# A nanobody against an Rrf2 family transcriptional regulator

The nanobody covers a patch of helix ends, loops and a short strand on an Rrf2 family transcriptional regulator from a Candidatus Rokubacteria bacterium. Nonpolar side chains and exposed backbone lie there beside charged residues. All structures and binding effects here are computed, not measured, and may be mistaken.

Target sequence: MRFFSQESFYGMAVMVALARHEPARPAGIEEIASAQDLPRSFVAKILQKLVRGGLVSSSRGRQRGYTLAVPAERITVRDILEVTEGADFFHRCMFRRRCGDEPTCFLHGIGAAIRTDLEARLKSLILADLARGEDLQGAVR

Starting nanobody: QVQLVESGGALVQPGGSLRLSCAASGFTSDILMMRWYRQAPGKEREWVAGMRAKGSLKSYEDSVKGRFTISRDDARNTVYLQMNSLKPEDTAVYYCNVLSDGEYWGQGTQVTVSS

Folding the sequences together gives this model.
């Protein structure tokens, strides 16, 4: 079962690498790629998306590289997935229909309830905790 | 030509409120993240709050959470920091920061909280 895209996996891996990196020094692409055992080209592409999403800052000039745009304690998995899956990911119909505010759609209610629960769980997963290797009790086994 | 102009800094009593503004102009690329930093005398500049331009992220440093609110007026390309229940520890120069095709800083506005 494929719930999230491959880009979401790479996005989370890159964000974890940045959260683990020394905060005073921007991380280079090669450092990030090595830390997560990922091809440099994938890391570069995902960093572009994370920068465009406003979660990662790209430094130029004296210290080139990448840093988190806000502290890792203030970034959730939900925030990362909003960037990697798209802004409407948590509002799309799970049955691939265009579900506006139409209250008569039988499937709309089921999809909305599932999305609400999923979103709440993803908001509770903090990037800083993932970077330390910590998992929530009962969330990952 | 990119410009960030902060305003709203003032001298206020403890428990008072201020609203800082940051007018952004001259951007030819999308604004991606808007942040507020502050620097107290003798201290390093510290992050205070941030919000994504397109997305749900709004976040705050622990000492200001619940007291400060970051917001944006999309029509005017203006970022705000509403500061309530001000404390002497909030005394600092406050800087607007924007991520776009690069990182841009304002010149800062002084906030002083003193009895």
């Amino acid at each position: 079962m494929r719930f999230f895209s491959q880009e979401s996996f790479y996005g989370m891996a890159v964000m974890v690498a940045l959260a683990r990196h020394e905060p005073a020094r921007p991380a280079g692409i090669e450092e990030i790629a090595s830390a997560q055992d990922l091809p440099r080209s994938f890391v570069a592409k995902i960093l572009q998306k994370l920068v465009r999403g406003g979660l990662v800052s790209s430094s130029r000039g004296r210290q080139r590289g990448y840093t988190l745009a806000v502290p890792a304690e203030r970034i959730t998995v939900r925030d990362i997935l909003e960037v990697t899956e798209g802004a409407d990911f948590f509002h799309r119909c799970m049955f691939r229909r265009r579900c506006g505010d139409e209250p008569t759609c039988f499937l709309h209610g089921i999809g909305a309830a599932i999305r609400t629960d999923l979103e709440a769980r993803l908001k509770s997963l903090i990037l800083a905790d993932l970077a330390r290797g910590e998992d929530l009790q009962g969330a990952v086994r | 030509q990119v410009q960030l102009v902060e305003s709203g800094g003032a001298l206020v009593q403890p428990g008072g409120s201020l609203r800082l503004s940051c007018a952004a102009s001259g951007f030819t690329s999308d604004i991606l993240m808007m942040r507020w930093y502050r620097q107290a005398p003798g201290k390093e500049r510290e992050w205070v709050a941030g919000m994504r331009a397109k997305g749900s992220l709004k976040s705050y440093e622990d000492s200001v959470k619940g007291r400060f609110t970051i917001s944006r007026d999309d029509a005017r390309n203006t970022v705000y920091l509403q500061m309530n229940s001000l404390k002497p520890e909030d005394t600092a120069v406050y800087y607007c920061n924007v991520l776009s095709d690069g990182e841009y800083w304002g010149q800062g506005t002084q906030v002083t909280v003193s009895s």

Numbering is sequential along each chain, not by an antibody scheme. Substitutions are always in the binder, and each mutant is compared with its parent, the best design so far.

## R35G+G55Y+L99V

Is R35G+G55Y+L99V predicted to impair binding? Yes, binding is impaired. In the parent, Arg35 in CDR1 hydrogen-bonds to the target's Ala69 backbone, which glycine cannot reach. Gly55 in CDR2 grazes target Glu82, and Leu99 in CDR3 rests on target Ser57. The mutant has no reliable pose, so the cause is uncertain. The starting design stays.

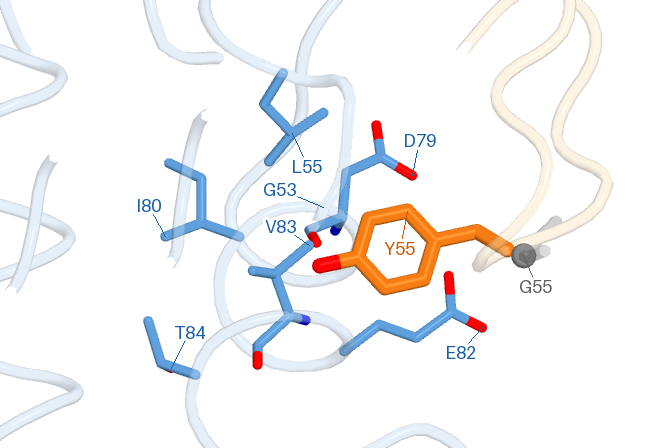
G55Y laid onto the parent's pose near target Asp79, Glu82 and Val83, with the old side chain gray, the new orange and target residues blue. In every panel, a dashed line is a polar contact in that particular model; the discussion ignores those that don't recur across predictions.

## L32W+L57W+L99M

Is L32W+L57W+L99M expected to bind more tightly or more loosely? Far more loosely. The parent's Leu32 (CDR1), Leu57 (CDR2) and Leu99 touch target Arg52, Asp79 and Ser57, respectively. The bulky tryptophans may crowd the interface, but no dependable pose shows this.

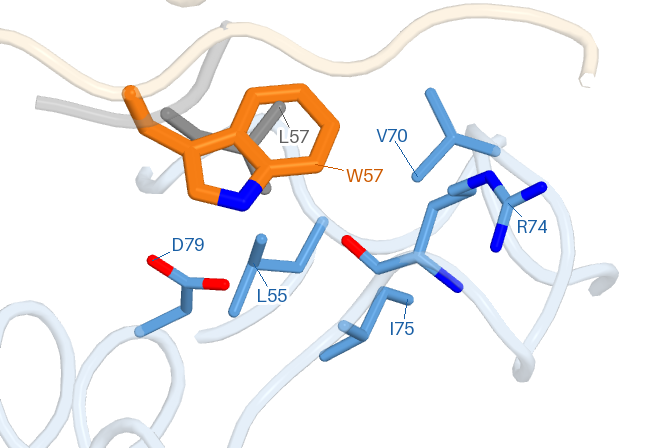
L57W laid onto the parent's pose near target Arg74 and Asp79.

## L32N+L57Y+S59Y

How does L32N+L57Y+S59Y alter predicted recognition? It improves greatly, and this mutant becomes the parent. Asn32 keeps the contact with target Arg52 and adds a hydrogen bond to the target's Val51 backbone. Tyr57 leaves target Asp79 to lie against Arg78 and Glu82, hydrogen-bonding to Arg78.

Where Ser59 in CDR2 touched only target Arg74, Tyr59 also covers Val70 and Asp79 and hydrogen-bonds to the latter. Broader coverage plausibly outweighs the loss of binder Ser56's hydrogen bonds to target Arg78 and Glu82, though no substitution can be credited alone.

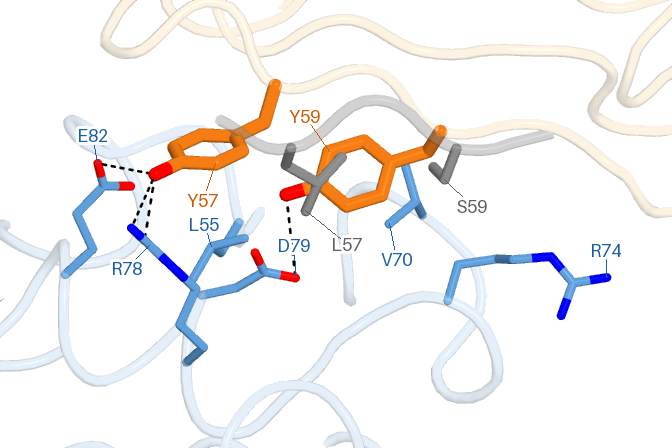
L57Y and S59Y with target Val70, Arg74, Arg78, Asp79 and Glu82.

## M33V+Y59V+D101Q

Is M33V+Y59V+D101Q harmful or helpful in the model? Very harmful, apparently. The parent's Met33 in CDR1 lies against target Gly54 and Ala69, and Asp101 in CDR3 makes a backbone hydrogen bond to target Arg60. Valine may be too short to replace either Met33 or the Tyr59 ring, although the mutant's placement is unresolved.

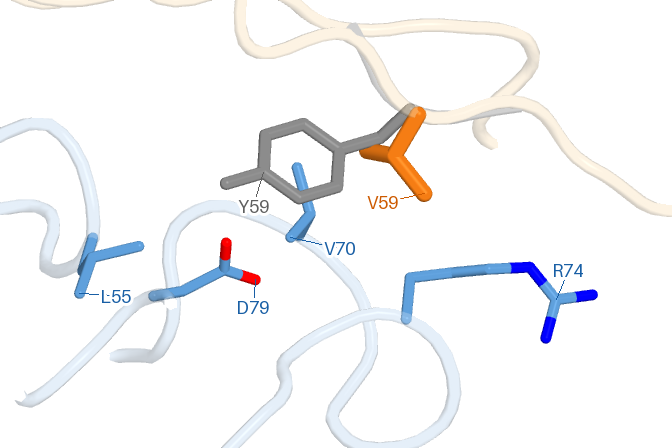
Y59V laid onto the parent's pose near target Val70, Arg74 and Asp79.

## Y59K+L99M+D101L

Does Y59K+L99M+D101L tighten or loosen the modelled complex? It loosens it sharply, leaving no trustworthy pose. Lysine trades the binder's Tyr59 ring for a positive charge that target Arg74 could repel. The other substitutions alter CDR3, where Leu99 meets target Ser57 and Ala69 and Asp101 meets Arg60, and may contribute too.

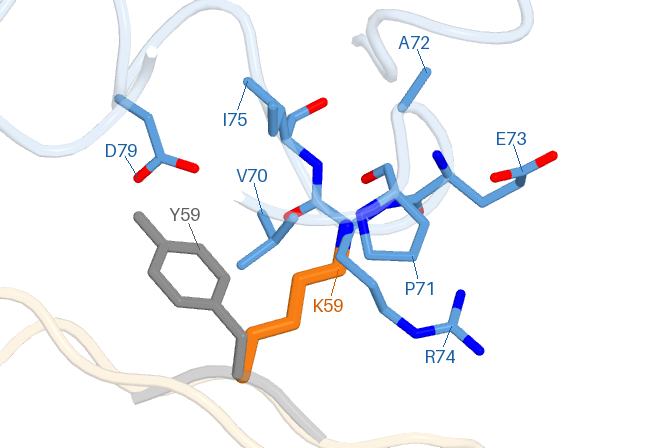
Y59K laid onto the parent's pose near target Val70, Arg74 and Asp79.

## Y57N+Y59H+L99H

Does Y57N+Y59H+L99H impair predicted binding? Yes, severely. Smaller polar residues replace the tyrosines that cover target Val70, Arg74, Arg78, Asp79 and Glu82, and histidine puts a polar ring where Leu99 meets target Ala69. Poorer packing is plausible, but the model cannot place this mutant with confidence.

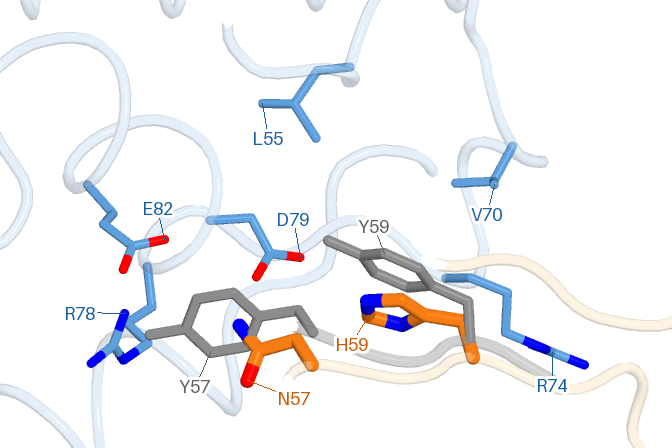
Y59H and Y57N laid onto the parent's pose near target Arg74, Arg78 and Asp79.

## R52M+L99I+E103N

Is R52M+L99I+E103N a tighter or a looser binder by prediction? Much looser. The binder's Arg52 in CDR2 forms a salt bridge with target Glu82, hydrogen-bonds to the Gly53 backbone and touches Gly54 and Leu55. Methionine lacks the charge and hydrogen-bond donors. In CDR3, isoleucine reshapes position 99, while Glu103 has no lasting target contact. Without a settled pose, their separate effects are unknown.

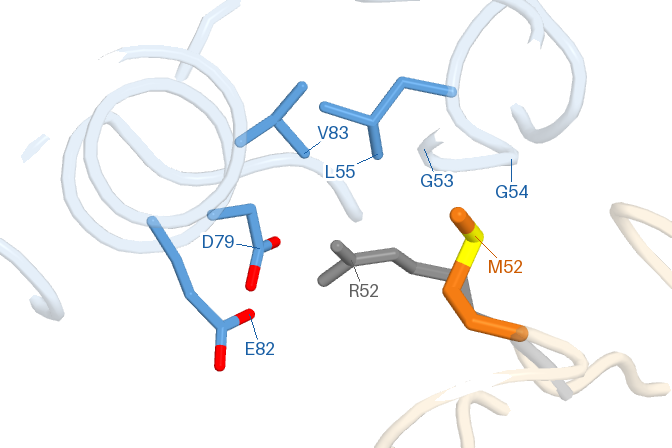
R52M laid onto the parent's pose near target Gly53, Leu55 and Glu82.

## R35I+R52H+G102I

How does R35I+R52H+G102I change modelled recognition? It worsens greatly, with no convincing pose. The binder gives up arginines that bond to the target's Ala69 and Gly53 backbone and to Glu82. Isoleucine's side chain cannot hydrogen-bond, and histidine is shorter and mostly neutral. G102I also adds bulk where CDR3 skims target Ser58.

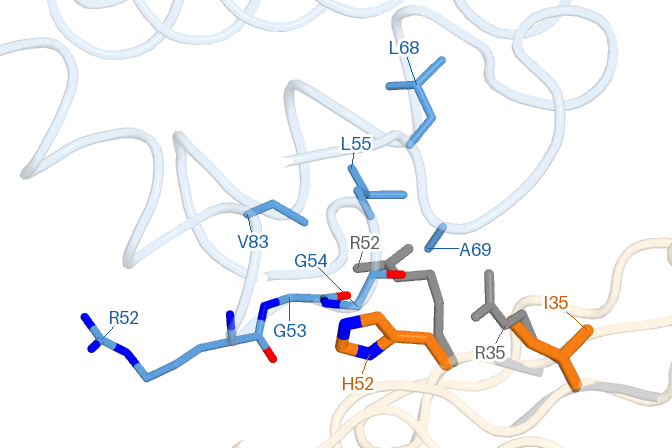
R52H and R35I laid onto the parent's pose near target Gly53, Leu55 and Ala69.

## R52K+Y57G+Y59F

Is R52K+Y57G+Y59F predicted to harm or help? It appears to help, and becomes the parent. Lys52 keeps the salt bridge to target Glu82 but loses Gly53, Gly54 and Leu55. Gly57 gives up tyrosine's hold on target Arg78 and only brushes Glu82. Phe59 still covers target Val70, Arg74 and Asp79, without the hydrogen bond.

These losses do not explain the gain. One clue is that binder Ser56 again hydrogen-bonds to target Glu82, perhaps because glycine lets the loop settle.

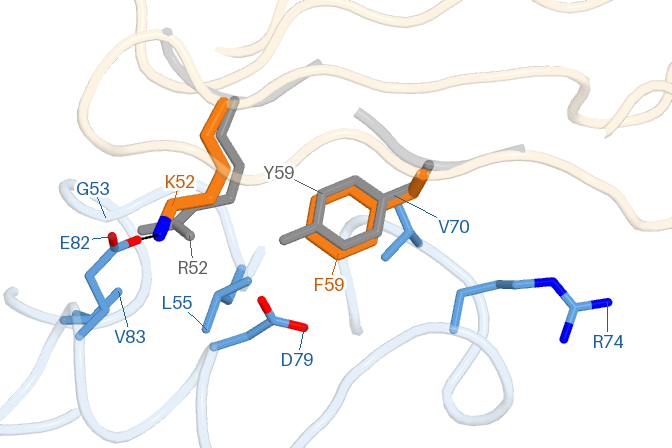
R52K and Y59F with target Val70, Arg74, Asp79 and Glu82.

## K52R

In the model, does K52R tighten or loosen the complex? It tightens it, and is carried forward. Both side chains pair with target Glu82, but arginine also hydrogen-bonds to the Gly53 backbone and lies against Leu55. Its broad guanidinium group evidently spans partners that lysine misses here. The previous gain therefore probably came from positions 57 and 59, despite the lysine.

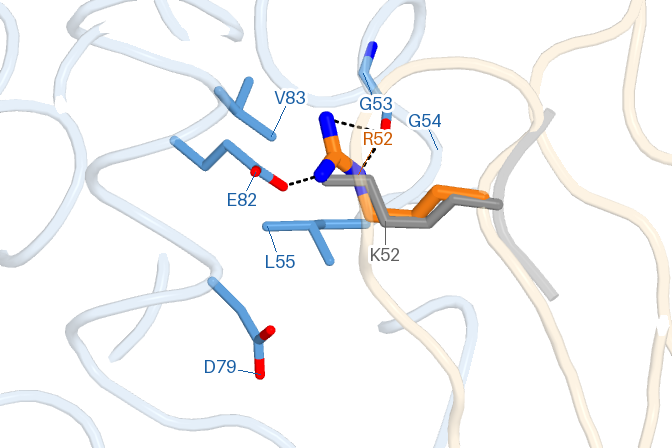
K52R with target Gly53, Leu55 and Glu82.

## R52T

Is R52T expected to impair binding? Yes, greatly. Short, neutral Thr52 touches only target Gly54, losing arginine's contacts with Gly53, Leu55 and Glu82. Binder Ser56 also loses a hydrogen bond to target Arg78, and Phe59's new contact with target Leu55 does not compensate. This single substitution suggests that position 52 needs reach and positive charge.

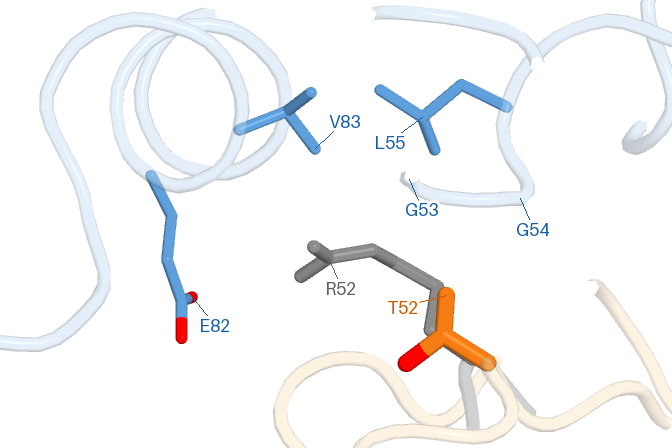
R52T with target Gly54, Leu55 and Glu82.

## S56G+G57Y+F59V

Is S56G+G57Y+F59V modelled as tighter or looser than its parent? Far looser, and its pose is uncertain. The parent's Ser56 hydrogen-bonds to target Arg78 and Glu82; glycine removes its hydroxyl, while valine removes the ring over target Val70, Arg74 and Asp79. Tyrosine replaces the lightly touching Gly57, but it appears in an earlier improvement, so the other losses seem likelier causes.

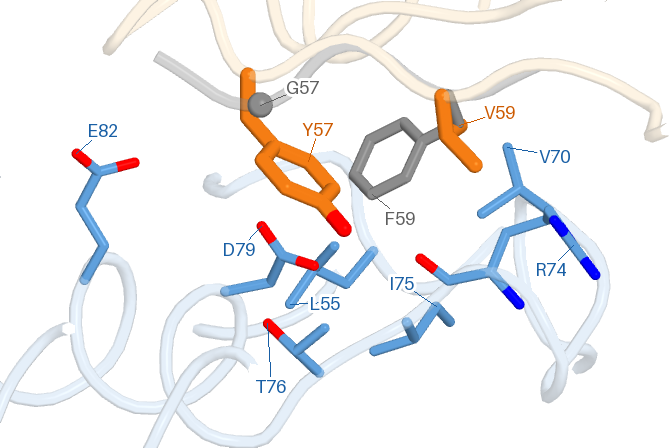
G57Y and F59V laid onto the parent's pose near target Arg74, Asp79 and Glu82.

## R52K+G55S+S56F

What does R52K+G55S+S56F do to predicted recognition? It worsens it considerably. Lys52 retains target Glu82 and Leu55 but exchanges the Gly53 backbone bond for one to Asp79. Ser55 gains a hydrogen bond to target Glu82, whereas Phe56 loses serine's bonds to Arg78 and Glu82 and finds no steady partner. Lysine alone is already less favorable than arginine, and losing Ser56 probably adds to the cost.

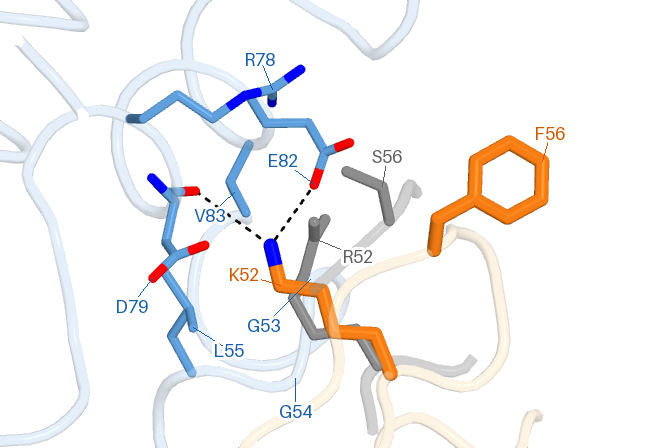
R52K and S56F with target Arg78, Asp79 and Glu82.

## R52P+S56Y+F59E

Does the computation find R52P+S56Y+F59E harmful or helpful? Very harmful, apparently, with no credible pose. Proline cannot make the binder's salt bridge to target Glu82, and tyrosine is probably too long to copy Ser56's bonds. Glutamate at 59 might attract target Arg74, but it sacrifices the ring and brings a like charge toward Asp79.

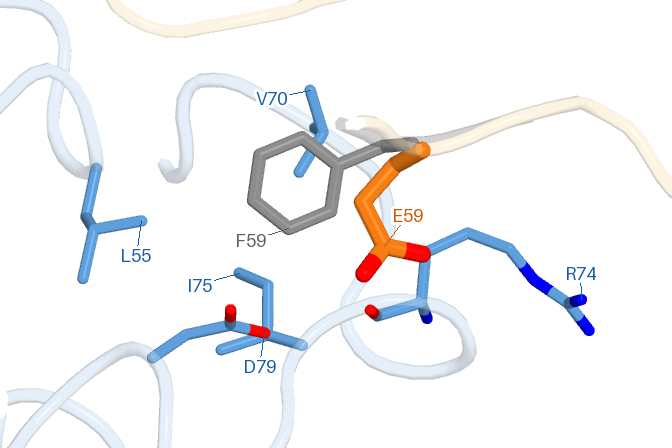
F59E laid onto the parent's pose near target Val70, Arg74 and Asp79.

## N32D+S56R+D101I

Does N32D+S56R+D101I tighten or loosen the computed complex? It loosens it markedly. Aspartate could suit target Arg52, yet lacks the amide donor with which Asn32 presumably bonds to the target's Val51 backbone. Arg56 may crowd or repel target Arg78, and isoleucine alters the residue whose backbone bonds to target Arg60. No firm pose separates these possibilities.

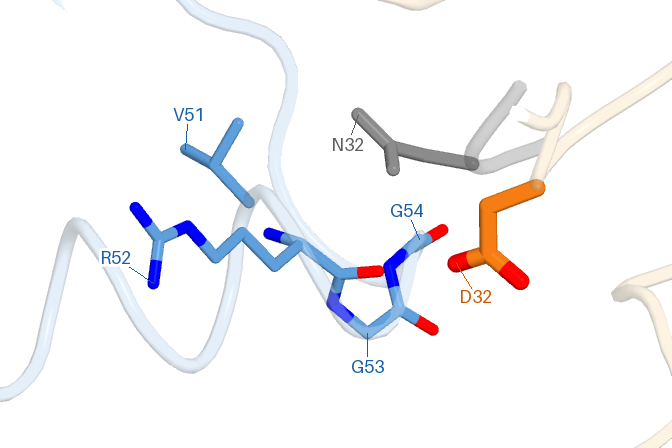
N32D laid onto the parent's pose near target Val51 and Arg52.

## S56A+F59N+D101V

Does S56A+F59N+D101V impair modelled binding? Yes, strongly. Alanine lacks the Ser56 hydroxyl, asparagine offers less surface than Phe59 to target Val70 and Arg74, and valine could disturb CDR3 beside target Arg60. These remain inferences, since the mutant cannot be reliably positioned.

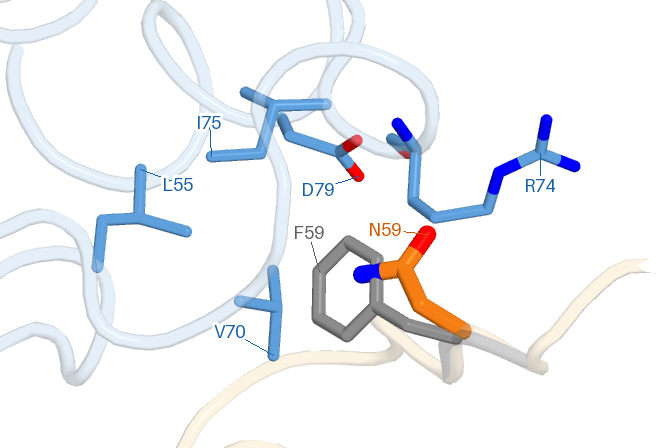
F59N laid onto the parent's pose near target Val70, Arg74 and Asp79.

## The resulting design

The best design is the K52R mutant, which amounts to L32N+L57G+S59F relative to the start. It is predicted to bind far better than the starting nanobody, with a confidently modelled interface.

Final nanobody: QVQLVESGGALVQPGGSLRLSCAASGFTSDINMMRWYRQAPGKEREWVAGMRAKGSGKFYEDSVKGRFTISRDDARNTVYLQMNSLKPEDTAVYYCNVLSDGEYWGQGTQVTVSS

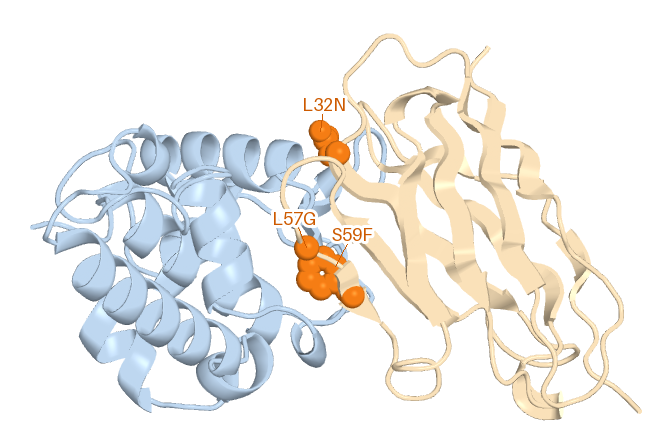
The whole final complex, with the target pale blue, the binder pale orange and side chains that differ from the start as orange spheres.

## What this target wants

The predictions favor arginine at binder position 52, linking target Glu82 to the Gly53 backbone; this is the only preference isolated by single substitutions. They also favor phenylalanine or tyrosine at 59 over target Val70, Arg74 and Asp79, serine at 56 beside target Arg78 and Glu82, and asparagine at 32 for the target's Val51 backbone. Position 57 can do without a side chain.

The binder's Met33, Arg35, Leu99 and Asp101 supply further contacts, and every mutant altering them fares worse, though always alongside other changes. Framework Trp47 lies against target Val70, Pro71 and Arg74, and framework Asp62 forms a salt bridge with Arg74; neither is varied.

The predictions argue against short or neutral residues at 52 and, more tentatively, against replacing Ser56 or putting small or charged side chains at 59.